Client: The target is a HAD-IA family hydrolase from Desulfovibrionaceae: MNMKYPGAVLFDMDGVIFDSEPIHERIFIEYAAELGFVCPPEEYRHLIGTSSVTQWRLMKEKHHLPDAPQALSDEKMAHYKTFLAASSGLRPISGIPTLLNDLTMHDIPFALASSNTTDVIEATLKAIGLHTVITTIVGGNDVPQAKPAPDIFLLAAKKLKVPPKDCLVIEDSTNGILAARRAGMRSLGFNNPNSPGQQLHTADFECSSLEGLTVNELCHIFTHPPK

The starting nanobody, numbered sequentially, is: QVQLVESGGSLVQPGGSLRLSCAASGRIDDLRWVGWFRQAPGKEREFVAAIWMAVSVLNYADSAKGRFTLSRDNTKNTVYLQMNSLKPDDTAVYYCAALDRDNDDLTDEDNYYWGQGTQVTVSS

Predicted structure:
Amino acid sequence: MNMKYPGAVLFDMDGVIFDSEPIHERIFIEYAAELGFVCPPEEYRHLIGTSSVTQWRLMKEKHHLPDAPQALSDEKMAHYKTFLAASSGLRPISGIPTLLNDLTMHDIPFALASSNTTDVIEATLKAIGLHTVITTIVGGNDVPQAKPAPDIFLLAAKKLKVPPKDCLVIEDSTNGILAARRAGMRSLGFNNPNSPGQQLHTADFECSSLEGLTVNELCHIFTHPPK
Amino acid sequence: QVQLVESGGSLVQPGGSLRLSCAASGRIDDLRWVGWFRQAPGKEREFVAAIWMAVSVLNYADSAKGRFTLSRDNTKNTVYLQMNSLKPDDTAVYYCAALDRDNDDLTDEDNYYWGQGTQVTVSS
Repeated sequence: MNMKYPGAVLFDMDGVIFDSEPIHERIFIEYAAELGFVCPPEEYRHLIGTSSVTQWRLMKEKHHLPDAPQALSDEKMAHYKTFLAASSGLRPISGIPTLLNDLTMHDIPFALASSNTTDVIEATLKAIGLHTVITTIVGGNDVPQAKPAPDIFLLAAKKLKVPPKDCLVIEDSTNGILAARRAGMRSLGFNNPNSPGQQLHTADFECSSLEGLTVNELCHIFTHPPK
Repeated sequence: QVQLVESGGSLVQPGGSLRLSCAASGRIDDLRWVGWFRQAPGKEREFVAAIWMAVSVLNYADSAKGRFTLSRDNTKNTVYLQMNSLKPDDTAVYYCAALDRDNDDLTDEDNYYWGQGTQVTVSS
């Protein structure tokens, strides 16, 4: 008898559970205006994929800002967290609530593995109404090495008590997919248009929508692909 | 019951691009997956790429990853294979294939619908 796949699902947060990049863009541009400069959206979009500290180092240099890049980054994140706490009507990415319910109904454990700190993760989950549904969390501060190192996914699998080979990772990023491979896990690459420039072809499978995913469909796709 | 008709096979130079089309006689939403296989002279038929219709999940053979892209147009009941960066090793007859949504034997090729094939030749 073959074990049913997946034995667990490990979710990235940003770009998979929650479409955070448009909000980061909005907050960045609004915070820039508070600091006295205009950052055009197209200029911000060229920064996507770099660290927040790097983004603010570049803005500090370009606009002659007096603050340290880390301080600018921290204040922008504080604005982001305030926005999450004050917001109503934020929703998970389409398809995620249905998939989480289906995983629950099939007794398939799942965890969130995010490069964000635990407090940002908790604020996000609360803002989108998934705080009581996704209870196994690994943040960037829980592991010694960030993606593309496998540490975050290996810790998530350990918390769920599921062998890496039985885990499915759902990711939207090059580094996340590589981390899954290094963890010995199969991956589904979600092509989120707000995460441009990602090498999703390195995933075992790709998709452009998470709508309609069920445990049974995932099992069919990953265990019986055309050969 | 479903007929698959390929088109777009041609002679191209190395590094060139080509788009293959697979038109289905029925609704492609009634299929579990639609995909492409190829057979080079003297070789066994091999998988290239497929799209799972219910959820639009895509899988590619290693030889196709990064170079080939599947897409679909439900209004025309057609699946496309965009092939870029073509190499002489890509020379083959390309077959469209599909599996009925109601077929529970997912691994048996005898249950696939097959097109007649379209020739792709990449001159060396």

Consultant: All structures and outcomes here are computed, and none has been tested by experiment.

Client: The first candidate combines D102E, L106V and T107H in CDR3. Asp102 has no lasting contact, Leu106 touches target His220 and His224, and Thr107 meets that same His224.

Consultant: It ranks far worse. None of the new residues holds a contact, and binder Phe47 loses target Lys227. Loosening CDR3's hold may be the cost.

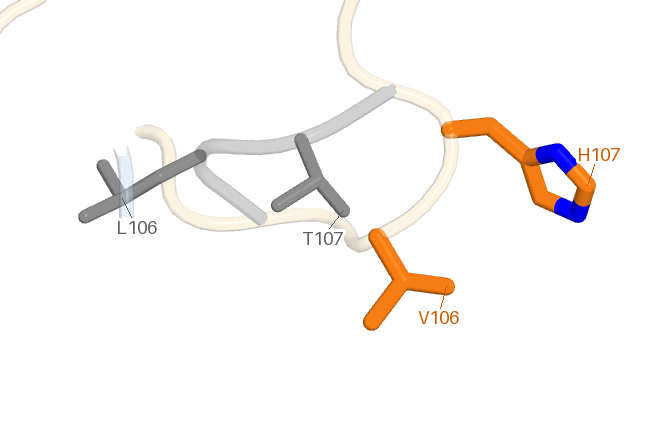
L106V and T107H, with the old binder overlaid on the new pose, old side chains gray, new ones orange, and no target residue (otherwise blue) near enough to draw. Here and below, any dashes link polar atoms that lie close in one sampled model; the discussion ignores those that don't recur across predictions.

Client: What about L106V with A54K in CDR2, where alanine just grazes target Glu217?

Consultant: This ranks better and becomes the template. Neither new residue makes a steady contact, but binder Trp52 trades target His220 and His224 for Phe205 and Pro225. That rearrangement may account for the gain.

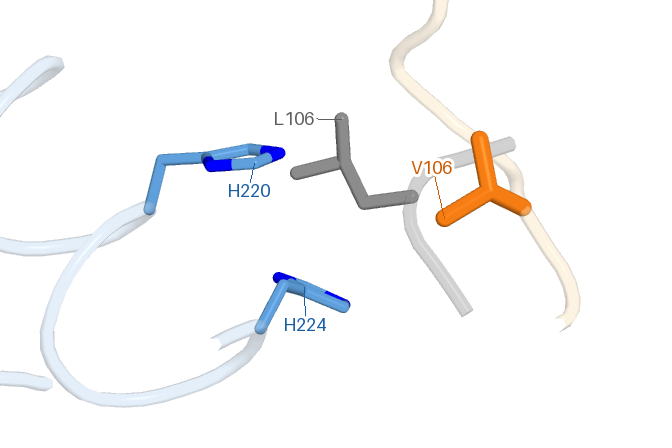
L106V beside target His220 and His224.

Client: Next come W33S and D108N. Trp33, in CDR1, rests against target Pro226, while Asp108 has no regular partner.

Consultant: The pair is expected to hurt badly. The pose shifts, Ser33 only brushes target His224, and Asn108 stays free. Serine probably cannot replace a broad ring against proline.

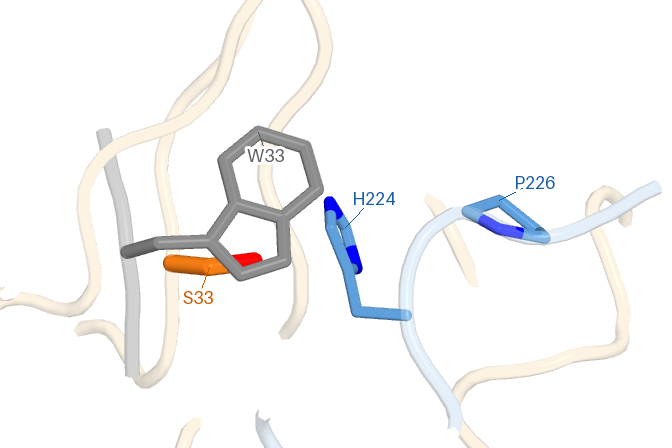
W33S with target His224 and Pro226.

Client: And W52F, T107H and E109L? Trp52 contacts target Phe205, Ile221, Pro225 and Pro226; the other two now have no stable contacts.

Consultant: Together they are expected to help, and all enter the template. Phe52 lies against target Glu217, His220 and Ile221, His107 reaches target Lys227, and Leu109 stays free. Binder Lys54 gains a salt bridge to Glu217, and binder Trp33 adds Pro225. The smaller ring may let its neighbors settle, though no change can take sole credit.

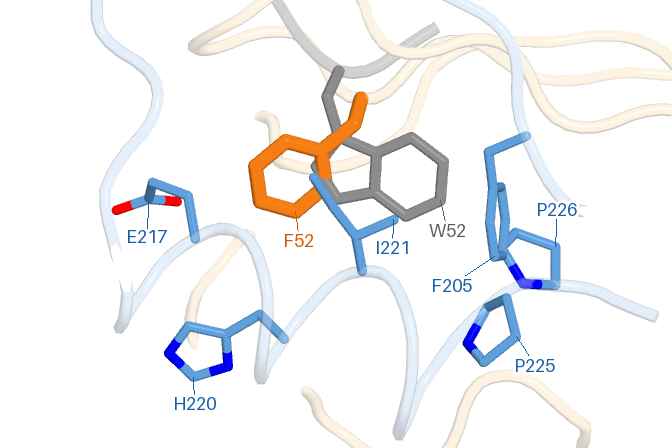
W52F among target Phe205, Glu217, His220, Ile221, Pro225 and Pro226.

Client: How about W33L, K54S and L58I? Trp33 covers target Pro225 and Pro226, Lys54 has its salt bridge, and Leu58 touches target Glu206, with a hydrogen bond between their backbones.

Consultant: The candidate ranks far worse, with no reliable binding arrangement predicted. Removing both a large ring and a charge pair is a plausible cause.

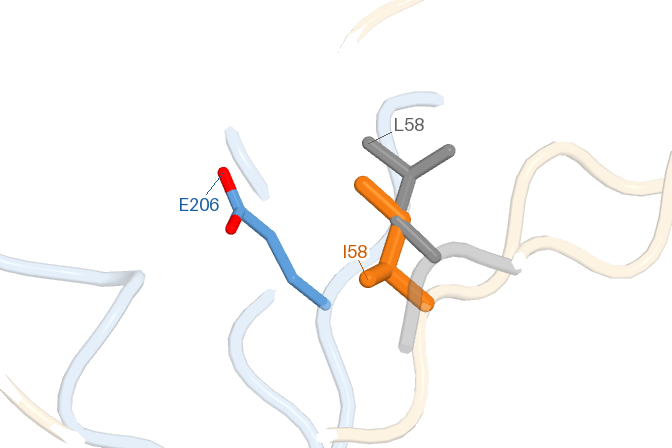
L58I next to target Glu206.

Client: Consider F52Y, K54Y and N59T. Phe52 meets target Glu217, His220 and Ile221, and Lys54 pairs with Glu217. Asn59 touches target Phe205 and hydrogen-bonds to the backbone of target Pro226.

Consultant: That ranks worse. Tyr52 keeps the ring's contacts and adds a hydrogen bond to Glu217. However, Tyr54 touches Glu217 without a salt bridge, and Thr59 keeps Phe205 but loses the backbone bond. Those losses seem to outweigh the addition.

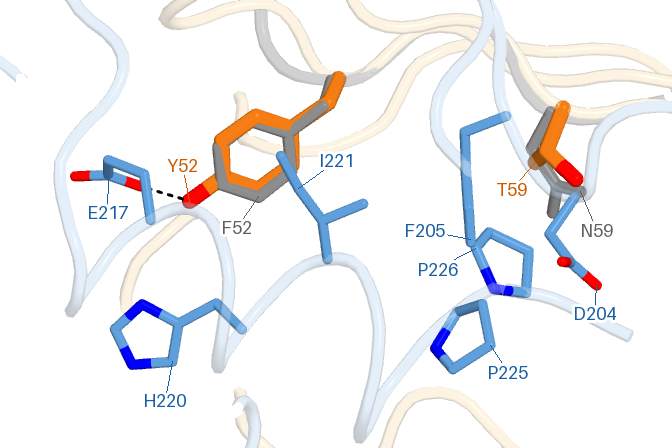
F52Y and N59T near target Phe205, Glu217, His220, Ile221 and Pro226.

Client: What does S56N do alone? This CDR2 serine only skims target Glu206 and Cys207.

Consultant: It is expected to help, so the template takes it. Asn56 skims the same pair, and the contacts do not explain the gain.

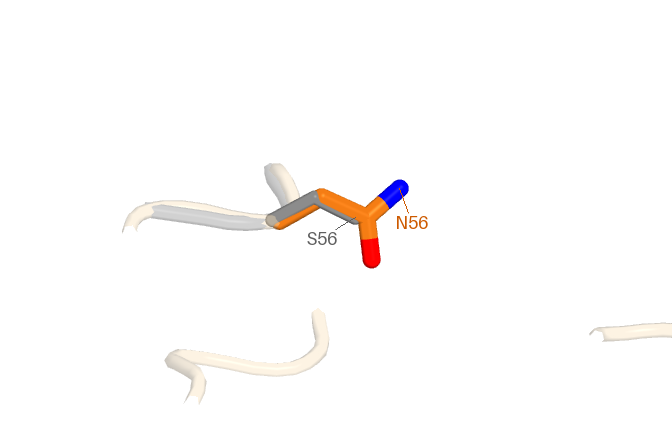
S56N, with no target residue near enough to draw.

Client: Now W33L, F52W and K54S. Trp33 here touches target Ile221, Pro225 and Pro226 and hydrogen-bonds to the backbone of target His224. Phe52 and Lys54 keep their partners.

Consultant: This set ranks far worse. Leu33 has no steady contact, Trp52 retains target His220 and Ile221 but not Glu217, and Ser54 offers Glu217 a hydrogen bond instead of a salt bridge. Binder Val106 also loses His224 and Pro225, suggesting a weaker hold on the target's tail.

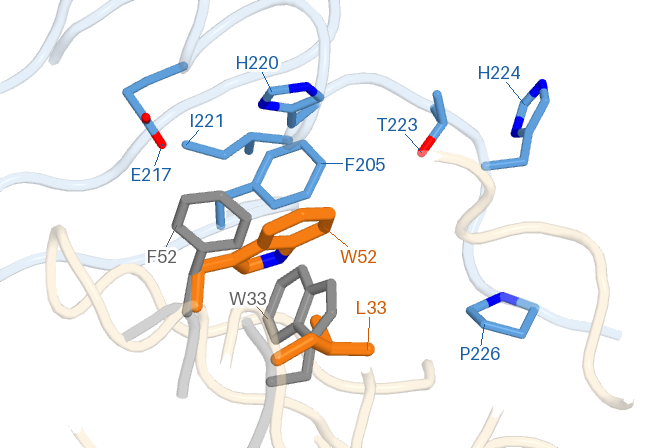
F52W and W33L near target Glu217, His220, Ile221, His224 and Pro226.

Client: What of V57R and N59F? Val57 sits against target Phe205 and Ile221, while Asn59 touches Phe205 and bonds to the Pro226 backbone.

Consultant: They are expected to hurt greatly, and no dependable pose emerges. Arginine likely brings unwelcome bulk and charge to a hydrophobic patch, and phenylalanine's side chain cannot make asparagine's hydrogen bond.

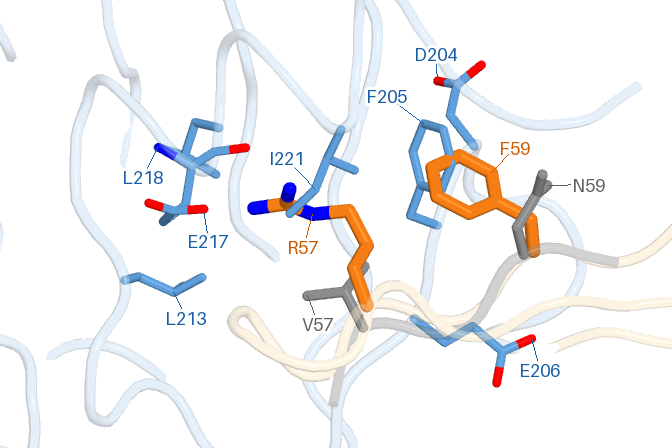
N59F and V57R overlaid on the template's pose, near target Phe205, Glu206 and Ile221.

Client: And W33Y with N59I? Both original residues touch the target's tail and hydrogen-bond to its backbone.

Consultant: Again the candidate ranks far worse. Tyr33 touches and hydrogen-bonds to target His224 but misses Ile221 and both prolines. Ile59 meets target Phe205 and His224, without the Pro226 bond. An aromatic ring at binder position 33 may not be enough, although the two effects are entangled.

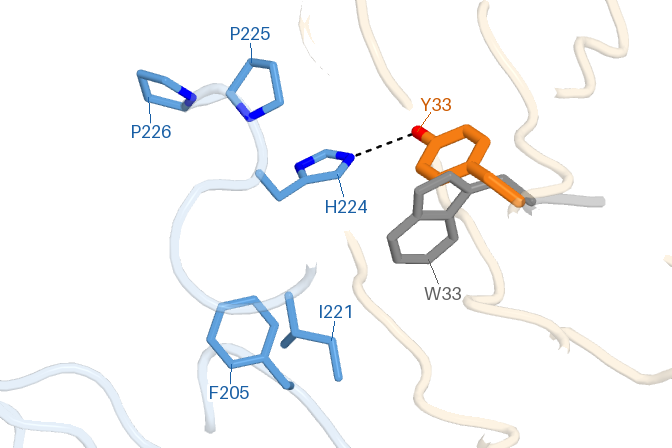
W33Y with target Phe205, Ile221, His224, Pro225 and Pro226.

Client: Take F52L and D104N. Phe52 spans target Glu217, His220 and Ile221, whereas Asp104 lightly brushes target His220 and His224.

Consultant: Expect these to hurt a great deal. Leu52 keeps only His220, which Asn104 merely grazes. Leucine probably covers too little of this helix.

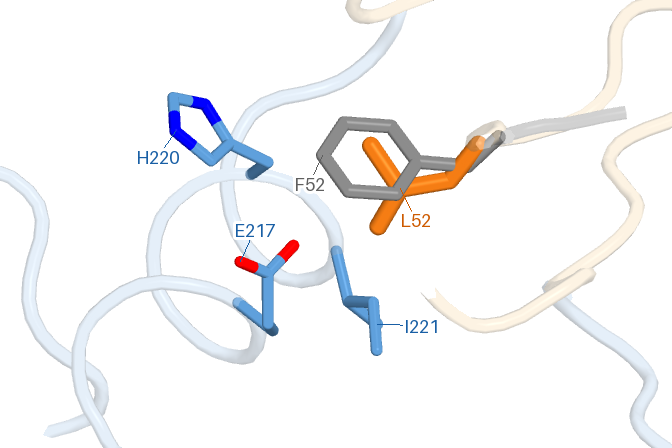
F52L facing target Glu217, His220 and Ile221.

Client: How do F52M, N56L and V57G fare? Phe52 lies on that helix, Asn56 skims target Glu206 and Cys207, and Val57 contacts target Phe205 and Ile221.

Consultant: They rank far worse, leaving the binder's placement uncertain. Losing the ring and the valine side chain presumably strips away packing around Ile221.

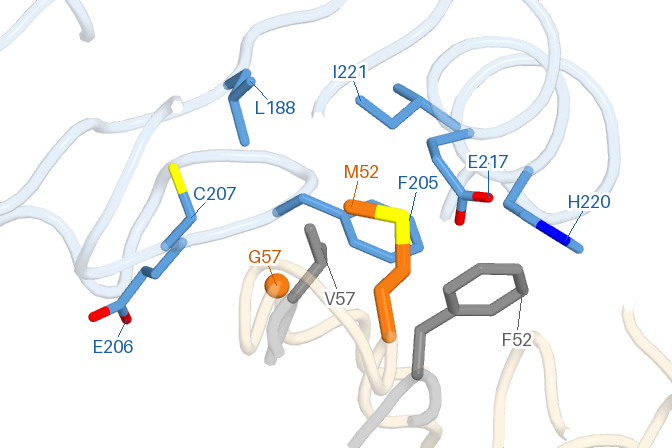
F52M and V57G near target Phe205, Glu206, Glu217, His220 and Ile221.

Client: Then there are R32Q, F52S and L58P. Arg32 touches target His220, Phe52 covers the helix, and Leu58 bonds backbone to backbone with target Glu206.

Consultant: This trio is expected to hurt severely, with no trustworthy pose. Serine offers little packing surface, and proline lacks the backbone NH that strand pairing can require. Either could be responsible.

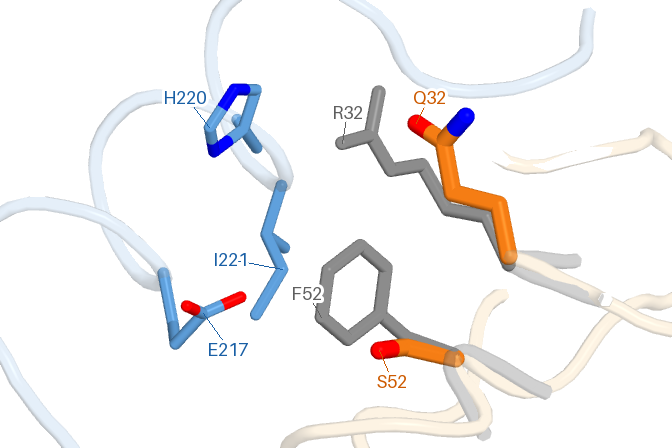
F52S and R32Q overlaid on the template's pose, with target Glu217, His220 and Ile221.

Client: What about W33L alone, replacing the residue that contacts target Ile221, Pro225, Pro226 and the His224 backbone?

Consultant: Even by itself it ranks far worse. Leu33 touches only His224, the pose shifts, and binder Phe47 slides from target Pro226 and Lys227 to His224 and Pro225. Tryptophan's broad ring and hydrogen-bond donor appear to hold the tail in place, consistent with every replacement tried.

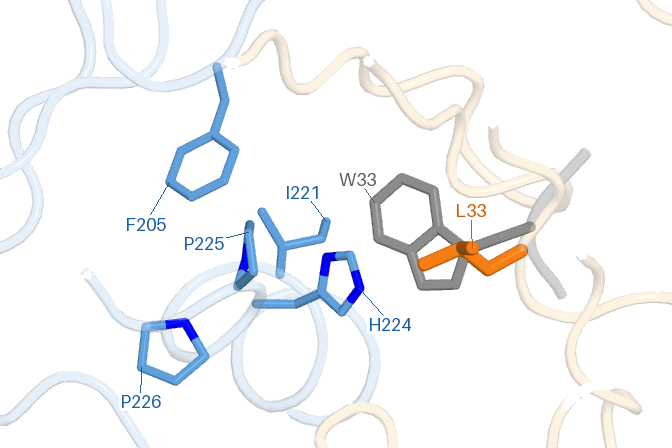
W33L with target Phe205, Ile221, His224, Pro225 and Pro226.

Client: Which design comes out best overall?

Consultant: The template carrying W52F, A54K, S56N, L106V, T107H and E109L. It ranks far better than the start and has a confidently predicted interface: QVQLVESGGSLVQPGGSLRLSCAASGRIDDLRWVGWFRQAPGKEREFVAAIFMKVNVLNYADSAKGRFTLSRDNTKNTVYLQMNSLKPDDTAVYYCAALDRDNDDVHDLDNYYWGQGTQVTVSS

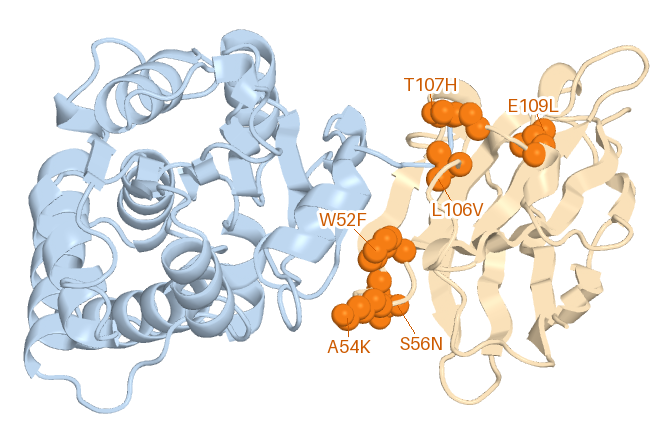
The final complex, with the target pale blue, the binder pale orange and the changed side chains as orange spheres.

Client: So what does this target want from a binder?

Consultant: The predictions favor a binder that holds three neighboring features. On the target's tail, from His224 to Lys227, they favor tryptophan at binder position 33, supported by Phe47, Val106, His107 and the hydrogen-bonding amide of Asn59.

On the target helix bearing Glu217, His220 and Ile221, they favor phenylalanine at binder position 52 and a positively charged Lys54 opposite the glutamate. Along the target strand at Phe205 and Glu206, they favor a compact, hydrophobic Val57 and the backbone hydrogen bond of Leu58. Binder Asn56 is preferred to serine for unclear reasons.

Avoid replacing Trp33, the clearest predicted liability. Candidates that put a nonaromatic residue at binder position 52, remove the charge at 54 or the amide at 59, or introduce arginine or glycine at 57 or proline at 58 also rank worse. Those changes come in combinations, so their individual costs remain uncertain.